User: The site on this DUF892 domain-containing protein from Methylobacterium is a helical surface where nonpolar side chains lie among charged ones. How can a binder cover the greasy parts without stranding a charge away from water? My starting point is an 89-residue minibinder.

Target: MTEFSRAKDEVMTQIAFSLLSNAYTELARTLIGIEEEPARQLLKAVQQKAALHSSQALEADNDSEIRTEILAAAADKVQAVLSEALQPAEVEPEPLAA

Starting binder: ETAADKKLEELKKKFGYDAVEEIVDEEEFYPADQTEEGVAALAKRIEDQGGKNEEAKEVAKKAKEAVIKVKKFLKKKKAERKAKRAANN

The two are predicted to dock like this:
Amino acid sequence: MTEFSRAKDEVMTQIAFSLLSNAYTELARTLIGIEEEPARQLLKAVQQKAALHSSQALEADNDSEIRTEILAAAADKVQAVLSEALQPAEVEPEPLAA
Amino acid sequence: ETAADKKLEELKKKFGYDAVEEIVDEEEFYPADQTEEGVAALAKRIEDQGGKNEEAKEVAKKAKEAVIKVKKFLKKKKAERKAKRAANN
């Protein structure tokens, strides 16, 4: 495999991941707009399920520190996306009067 | 972009891009795979609340279509890398 072909392949993979991340975030914010509290509970459940999948994968193949580091980093990337979707969009503080 | 992105790039430079990709490919542990499950859960929740909100329903439909397209693309690329590794051995 050529150096150029591999670099292009990696970029296309990152673009595909970004598309899924954007779709997830748009859905999350849409659901929050419908009913915030149940939406946040579901989003936390999605995060927990993803964390469970990561833990299971790491336990099942914990034969190599290199493999563990790679999978942990990939799992951290997923968690960052899921956590970002829970953040409000850049929102200016609004006063909360009683 | 994230600290996790930087760590993955460091590991790729240290241990080789093919080795890192092979491990991630074999475990089906692409970030896209786990984001896909999140999209499915959220879309189902919007649909289960009764399709009263047509705008939200359309967002869910488009997100599910995006998942299908991206999943097919990533699956194809994974198969291509696996075939290349097999041919080089």

Expert: We can compare each trial with the baseline, the best design so far. Every structure here, like every gain, loss or neutral effect, is a computational estimate rather than a measurement.

User: The first trial is F29M+E37F+V67M+R81Y. Binder Phe29, in helix 2, rests against target Ser54, Leu71, Ala74 and Ala75; the other three have little or no contact. How would this change engagement?

Expert: It greatly weakens predicted engagement. No reliable pose emerges, so losing the aromatic ring is only one possible cause.

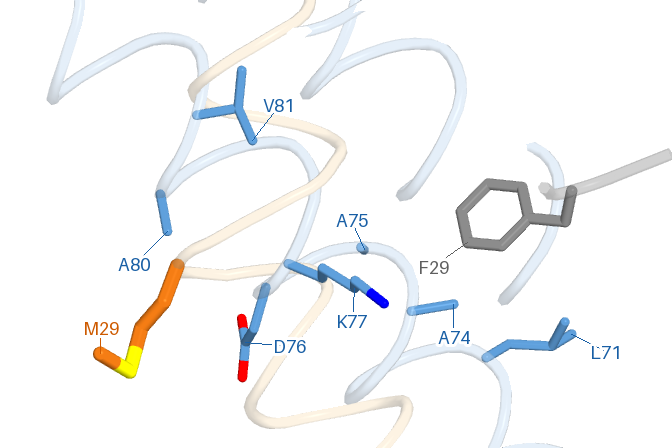
F29M overlaid on the earlier pose near target Leu71, Ala74 and Ala75, with the old side chain gray, the new one orange and target residues blue. Here and below, any dashes link polar atoms that lie close in one sampled model; the description keeps to bonds found in a majority of the models.

User: Binder Asp5 pairs with target Lys77, Arg45 lies against target Leu31 and Leu42, and Ala66 has no steady partner. True or false: D5P+F29I+R45L+A66I, which also replaces that ring, would favor binding.

Expert: False; it is predicted to disfavor binding. Ile29 keeps the ring's partners and Ile66 reaches target Leu19, but Pro5 loses the salt bridge and Leu45 leaves target Leu31. Proline may also unsettle helix 1.

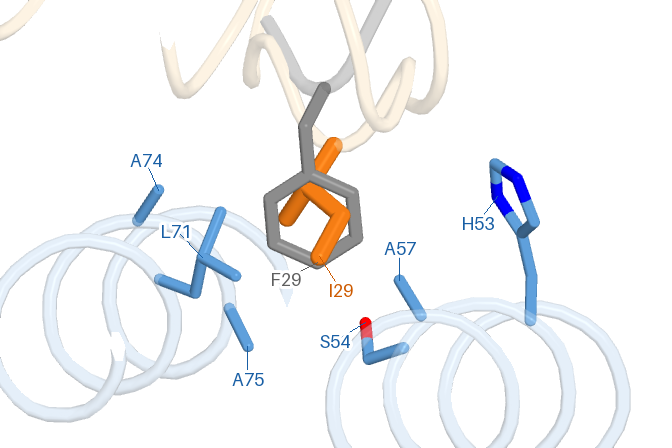
F29I beside target Ser54, Ala57 and Leu71.

User: Binder Ala63, in helix 3, sits against target Leu27. What consequence does A63T have?

Expert: Predicted binding becomes much weaker, with no dependable pose. Threonine's polar, branched side chain probably fits poorly in a tight nonpolar spot.

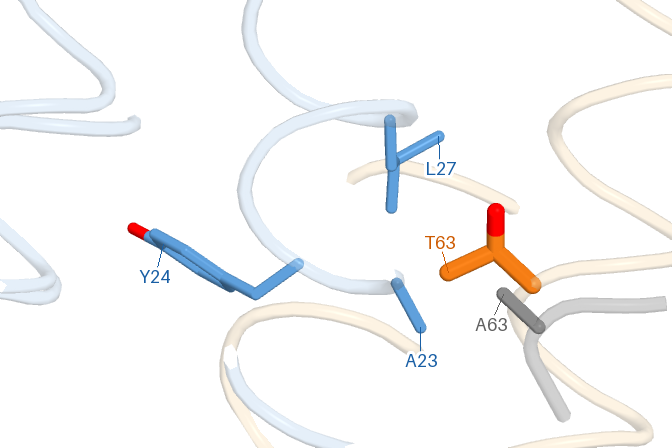
A63T beside target Ala23, Tyr24 and Leu27.

User: Binder Pro31 touches target Phe17, Lys77 and Val78, and binder Leu42 nestles around target Tyr24 and Leu27. Gln49 and Ala60 only graze the target. Which way does P31Y+L42F+Q49W+A60I shift affinity?

Expert: Sharply downward, by prediction, and the binder cannot be placed with confidence. Four larger side chains may overcrowd the interface, though none can be singled out.

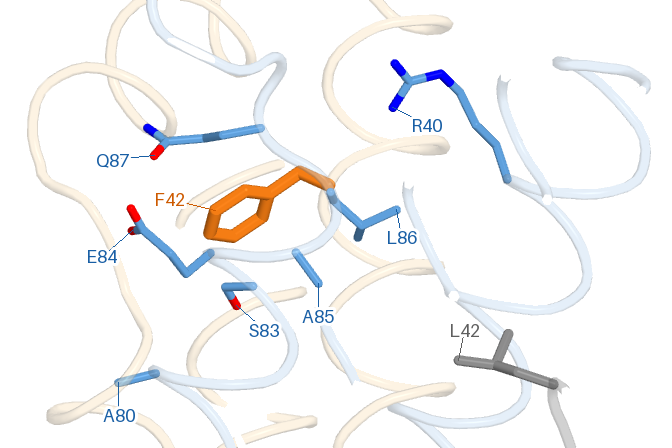
L42F overlaid on the earlier pose, with target Arg40, Ser83 and Leu86.

User: Binder Val20 contacts target Ile70, while Gln49 skims target Leu31 and Glu35. Does V20E+Q49R improve binding?

Expert: No, computed binding is far worse and the pose is uncertain. A carboxylate against isoleucine is plausibly costly, but Arg49 could contribute.

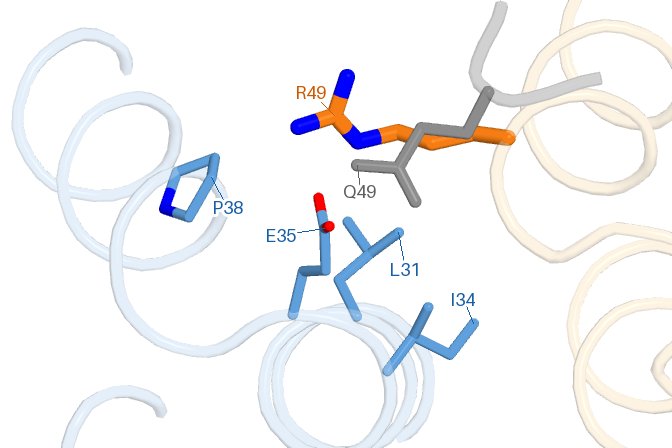
Q49R near target Leu31, Ile34 and Glu35.

User: In binder helix 2, Tyr17 leans on target Arg6 and Glu10, and Val39 on target Ala23, Tyr24 and Leu27. Say whether Y17H+V39I hurts or helps.

Expert: It helps predicted binding and becomes the baseline. His17 only brushes target Glu10, Ile39 covers target Tyr24 and Leu27, and binder Arg45 gains a salt bridge to target Glu35. Isoleucine may fill its space better, though this trial cannot separate the two substitutions.

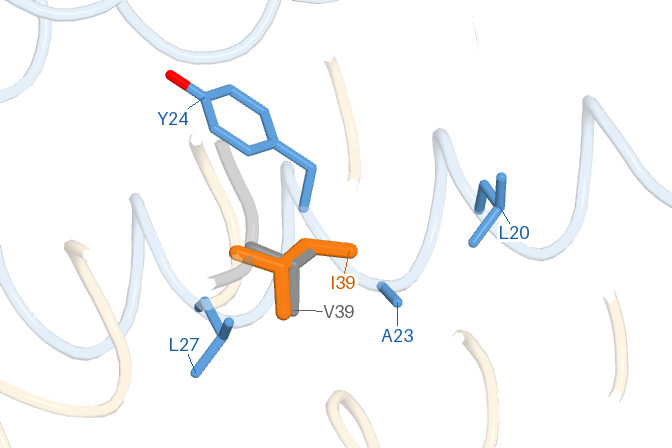
V39I beside target Ala23, Tyr24 and Leu27.

User: Binder Asp5 and Glu26 form salt bridges with target Lys77 and Arg67, respectively. Ile23 meets target Ile66, Arg67 and Ile70, and Asp18 has no steady partner. How would D5E+D18L+I23T+E26A change engagement?

Expert: Modelled engagement weakens greatly, leaving no trustworthy pose. Giving up both nonpolar bulk and a charge pair around target Arg67 may be responsible.

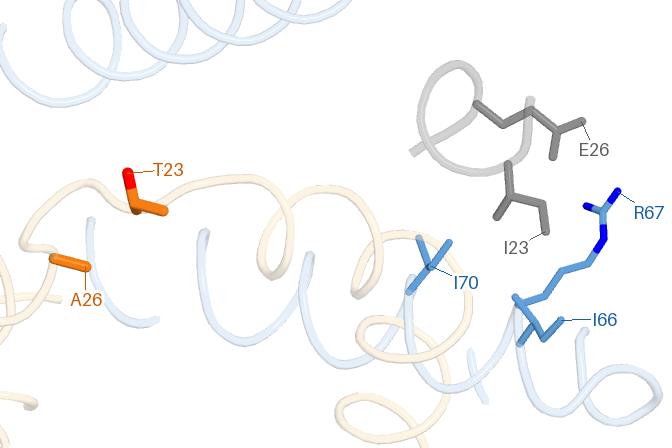
I23T and E26A overlaid on the earlier pose near target Ile66, Arg67 and Ile70.

User: Binder Pro31, in helix 2, now touches target Phe17, Ala74 and Val78. True or false: P31L would favor binding.

Expert: True, the prediction improves, and P31L joins the baseline. The pose shifts, with the leucine reaching target Leu20, Tyr24, Val78 and Val81. It probably spans this hydrophobic patch better than proline, and it suits a helix.

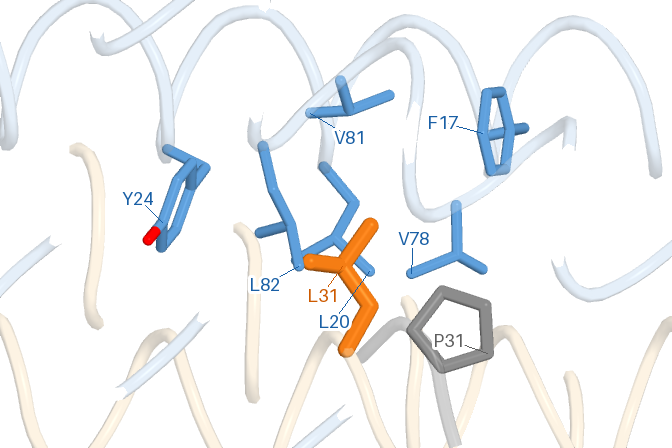
P31L among target Leu20, Tyr24, Val78 and Val81, with the old binder overlaid on the new pose.

User: Binder Thr35 contacts target Leu20, Glu37 pairs with target Lys49, Ala41 makes only glancing contact, and binder Lys77 hydrogen-bonds to target Thr13. What follows from T35V+E37L+A41Q+K77L?

Expert: Binding is expected to become much weaker. In a shifted pose, Val35 still meets target Leu20 and Gln41 reaches target Val46, but the salt bridge and hydrogen bond vanish. The leucines apparently offer those polar partners little in return.

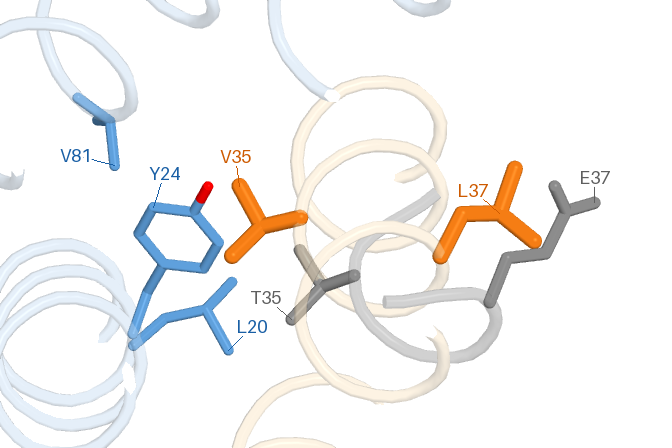
T35V and E37L with target Leu20, Tyr24 and Val81, the old binder overlaid on the new pose.

User: Binder Leu8 and Leu11 line the target helix from Glu69 to Lys77, Lys14 grazes target Glu69, and Val59 meets target Glu26 and Leu27. Predict how L8V+L11S+K14R+V59L shifts affinity.

Expert: Downward; predicted affinity drops steeply. The pose moves, all three new helix 1 residues lack steady contact, and Leu59 retains only target Glu26. Valine and serine may be too short to hold helix 1 against the target.

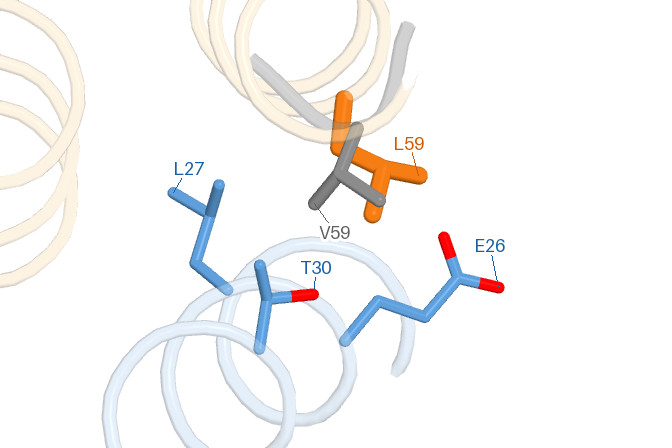
V59L beside target Glu26, Leu27 and Thr30.

User: Binder His17 touches target Arg6 and hydrogen-bonds to target Glu10. Does H17P improve binding?

Expert: No, it is roughly neutral in the prediction, so the baseline stays. Pro17 merely brushes target Arg6, suggesting that the hydrogen bond is worth little.

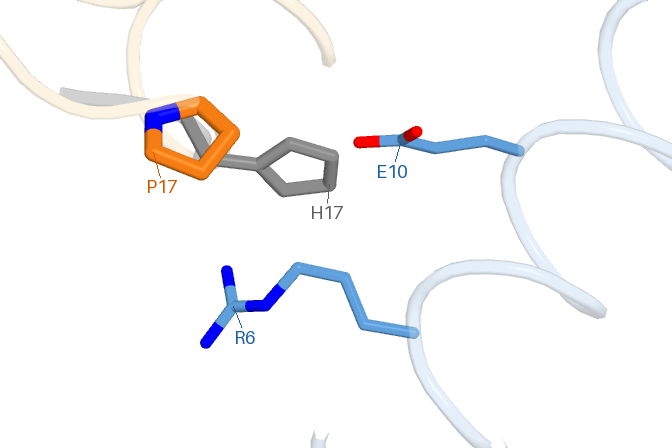
H17P near target Arg6 and Glu10.

User: H17M+D25P+Y30M+E37D replaces that histidine, along with binder Asp25, which grazes target Thr13, and Glu37, which pairs with target Lys49. Binder Tyr30 lies on target Ala50 and His53 and hydrogen-bonds to the Lys49 backbone. Does this hurt or help?

Expert: It hurts predicted binding. The pose shifts, Met30 moves to target Ser54, Leu71 and Ala75, and the other three make little or no contact. Losing both links to target Lys49 may matter, as may a proline within helix 2.

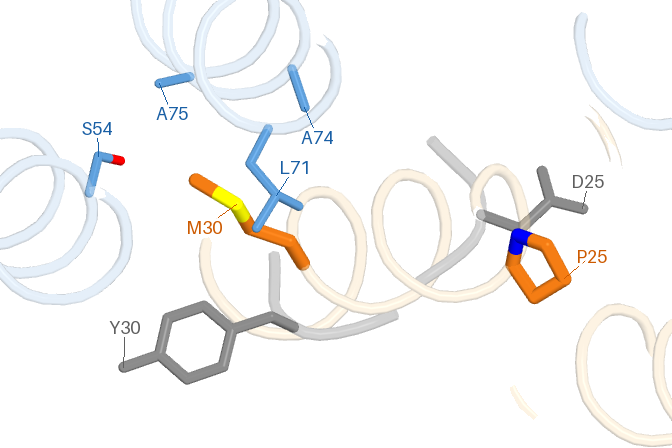
Y30M and D25P with target Ser54, Leu71 and Ala75, the old binder overlaid on the new pose.

User: Binder Gln34, in helix 2, rests on target Val46. How would Q34L change engagement?

Expert: It strengthens modelled engagement and is carried forward. Leu34 keeps target Val46 and adds target Leu82, nonpolar neighbors that probably prefer a hydrocarbon to an amide.

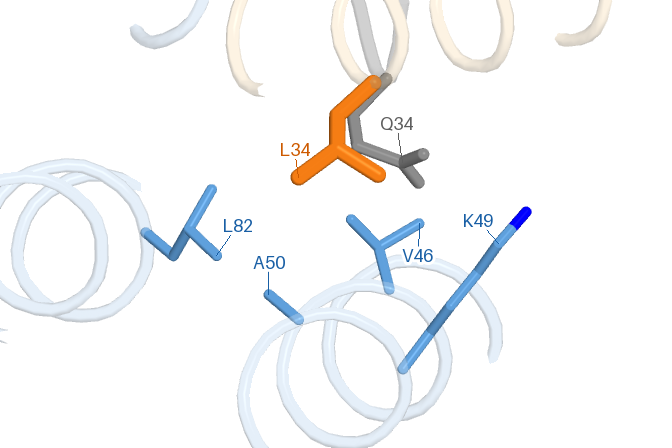
Q34L beside target Val46 and Leu82.

User: F15Y+E28L+L34F+G38I replaces that leucine. Of the other binder residues, Phe15 touches target Ile66, Glu28 contacts target Phe17 and hydrogen-bonds to its backbone, and Gly38 scarcely reaches target Leu27 and Leu31. True or false: this would favor binding.

Expert: False; predicted binding is about the same, and the baseline stays. Tyr15 hydrogen-bonds to target Glu69, Leu28 covers target Ala16, Phe17 and Leu20, and Ile38 enters the patch around target Tyr24 and Leu42. Phe34 trades target Leu82 for Lys49 and Ala50. Gains and losses may cancel.

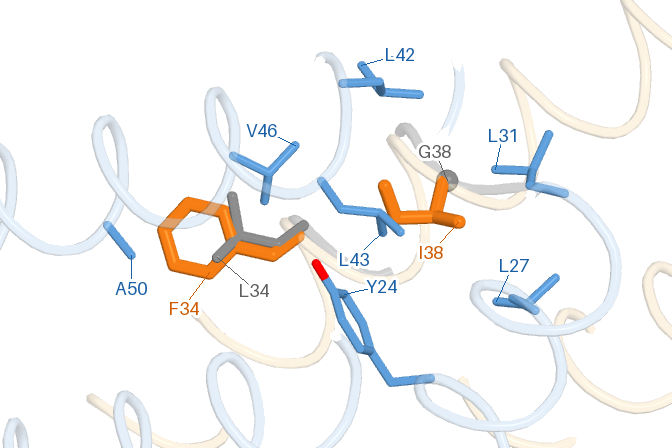
L34F and G38I among target Tyr24, Leu27, Leu42 and Val46.

User: Binder His17 still meets target Arg6 and hydrogen-bonds to target Glu10. What consequence does H17Y have?

Expert: Essentially none for computed binding, so histidine stays. Tyr17 touches both partners without the hydrogen bond. This tolerance hints that V39I supplies the gain in Y17H+V39I, although the background differs.

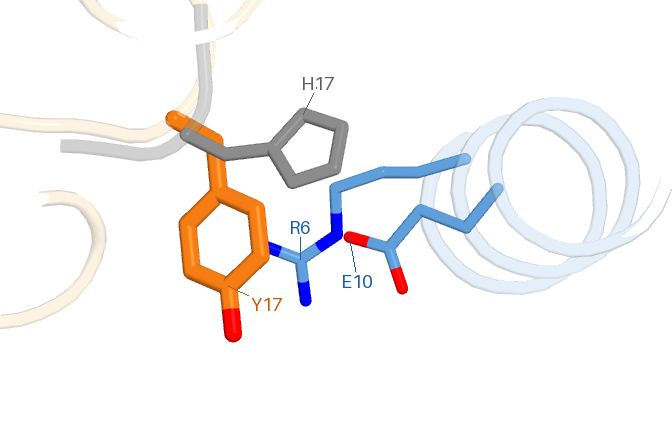
H17Y near target Arg6 and Glu10.

User: Binder Thr35, in helix 2, sits against target Leu20 and Tyr24. In which direction does T35L shift affinity?

Expert: Downward; affinity is expected to drop. Leu35 keeps both partners, but binder Leu31 loses target Leu20 and binder Glu28 loses its hydrogen bond. The extra bulk may displace its neighbors.

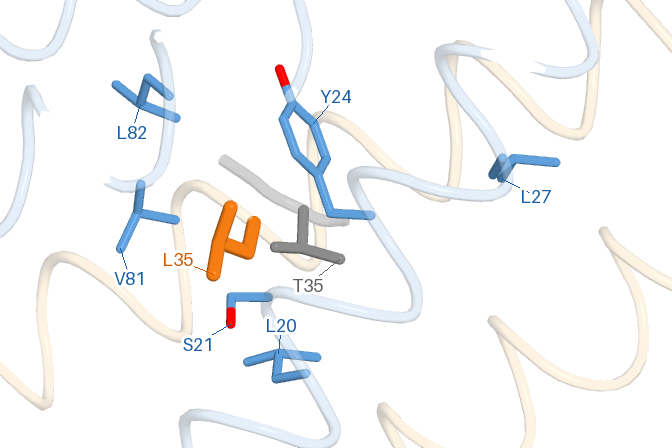
T35L beside target Leu20 and Tyr24.

User: Binder Lys12, in helix 1, forms a salt bridge with target Glu10. Does K12R improve binding?

Expert: No, it is predicted to be roughly neutral and is not kept. Arg12 has no steady contact, but binder Glu9 and Glu21 also no longer sit close to target Glu10. Less repulsion may offset the lost attraction.

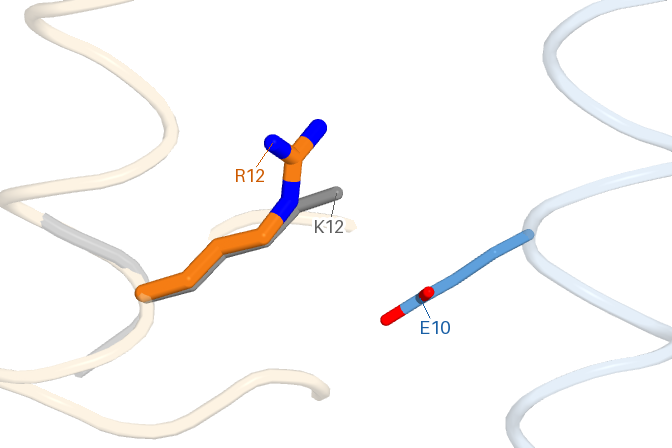
K12R with target Glu10.

User: Binder Val59, in helix 3, contacts target Glu26 and Leu27. Say whether V59K hurts or helps.

Expert: It hurts predicted binding. Lys59 keeps both partners and adds a hydrogen bond to target Thr30, so the contacts do not explain the loss. Partly burying a charge is one possibility.

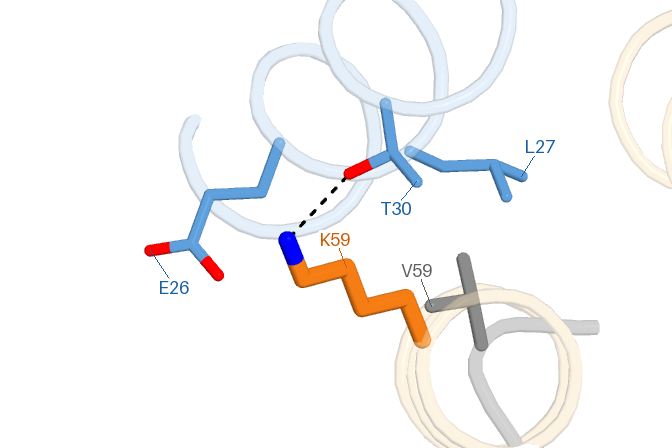
V59K beside target Glu26, Leu27 and Thr30.

User: Binder Phe15 meets target Ile66, His17 meets target Arg6 and Glu10, Glu28 meets target Phe17, and Gly38 makes only faint contact. How would F15Y+H17Y+E28M+G38L change engagement?

Expert: It strengthens predicted engagement, and all four are kept. Leu38 settles among target Tyr24, Leu27, Ala28, Leu31, Leu42 and Leu43, while Met28 covers target Ala16, Phe17 and Leu20. Tyr15 adds target Ile70 and a hydrogen bond to target Glu69, and Tyr17 keeps histidine's partners. Filling the space beside glycine plausibly helps, but no substitution is isolated. The similar, neutral trial with Ile38 also differs at positions 17, 28 and 34.

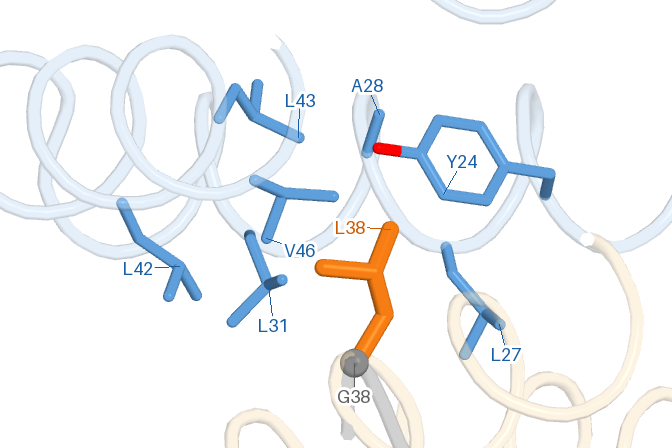
G38L among target Tyr24, Leu27, Ala28, Leu31, Leu42 and Leu43.

User: Which design ranks best overall?

Expert: That one, which carries F15Y+E28M+P31L+Q34L+G38L+V39I relative to the start. It is predicted to bind far better, with a confidently modelled interface.

Its sequence: ETAADKKLEELKKKYGYDAVEEIVDEEMFYLADLTEELIAALAKRIEDQGGKNEEAKEVAKKAKEAVIKVKKFLKKKKAERKAKRAANN

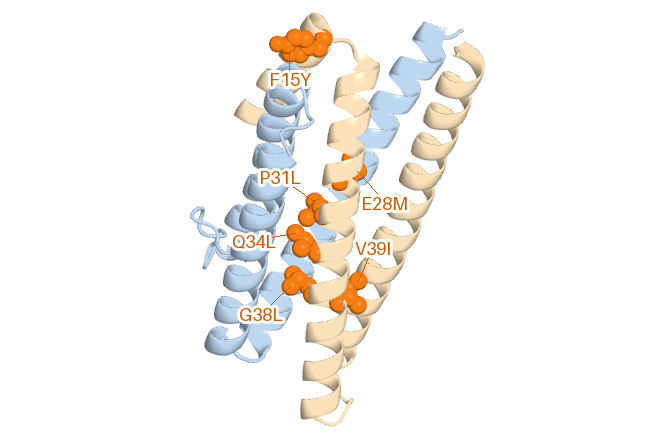
The whole final complex, with the target pale blue, the binder pale orange and side chains that differ from the start as orange spheres.

User: What does this target want from a binder?

Expert: The predictions favor a nonpolar face on binder helix 2. Leucines at 31 and 34 have the clearest support, since each helps alone, reaching target Leu20, Val78 and Val81, and target Val46 and Leu82, respectively. Met28, Leu38 and Ile39 extend that face, though their support comes from combinations.

On either side, the favored design keeps binder Leu8, Leu11, Tyr15, Val20 and Ile23 along the target helix around Ile70, and a small Ala63 and uncharged Val59 against target Leu27. It also keeps salt bridges from binder Asp5, Glu26, Glu37 and Arg45 to target Lys77, Arg67, Lys49 and Glu35, none tested alone. Binder position 17 accepts histidine, tyrosine or proline, and position 12 lysine or arginine.

The predictions disfavor threonine at 63, lysine at 59 and leucine at 35, as well as combinations that shorten the helix 1 leucines, put polar groups against target Ile70 or strip several polar links. Added hydrophobic bulk appears to pay only where the target leaves room for it.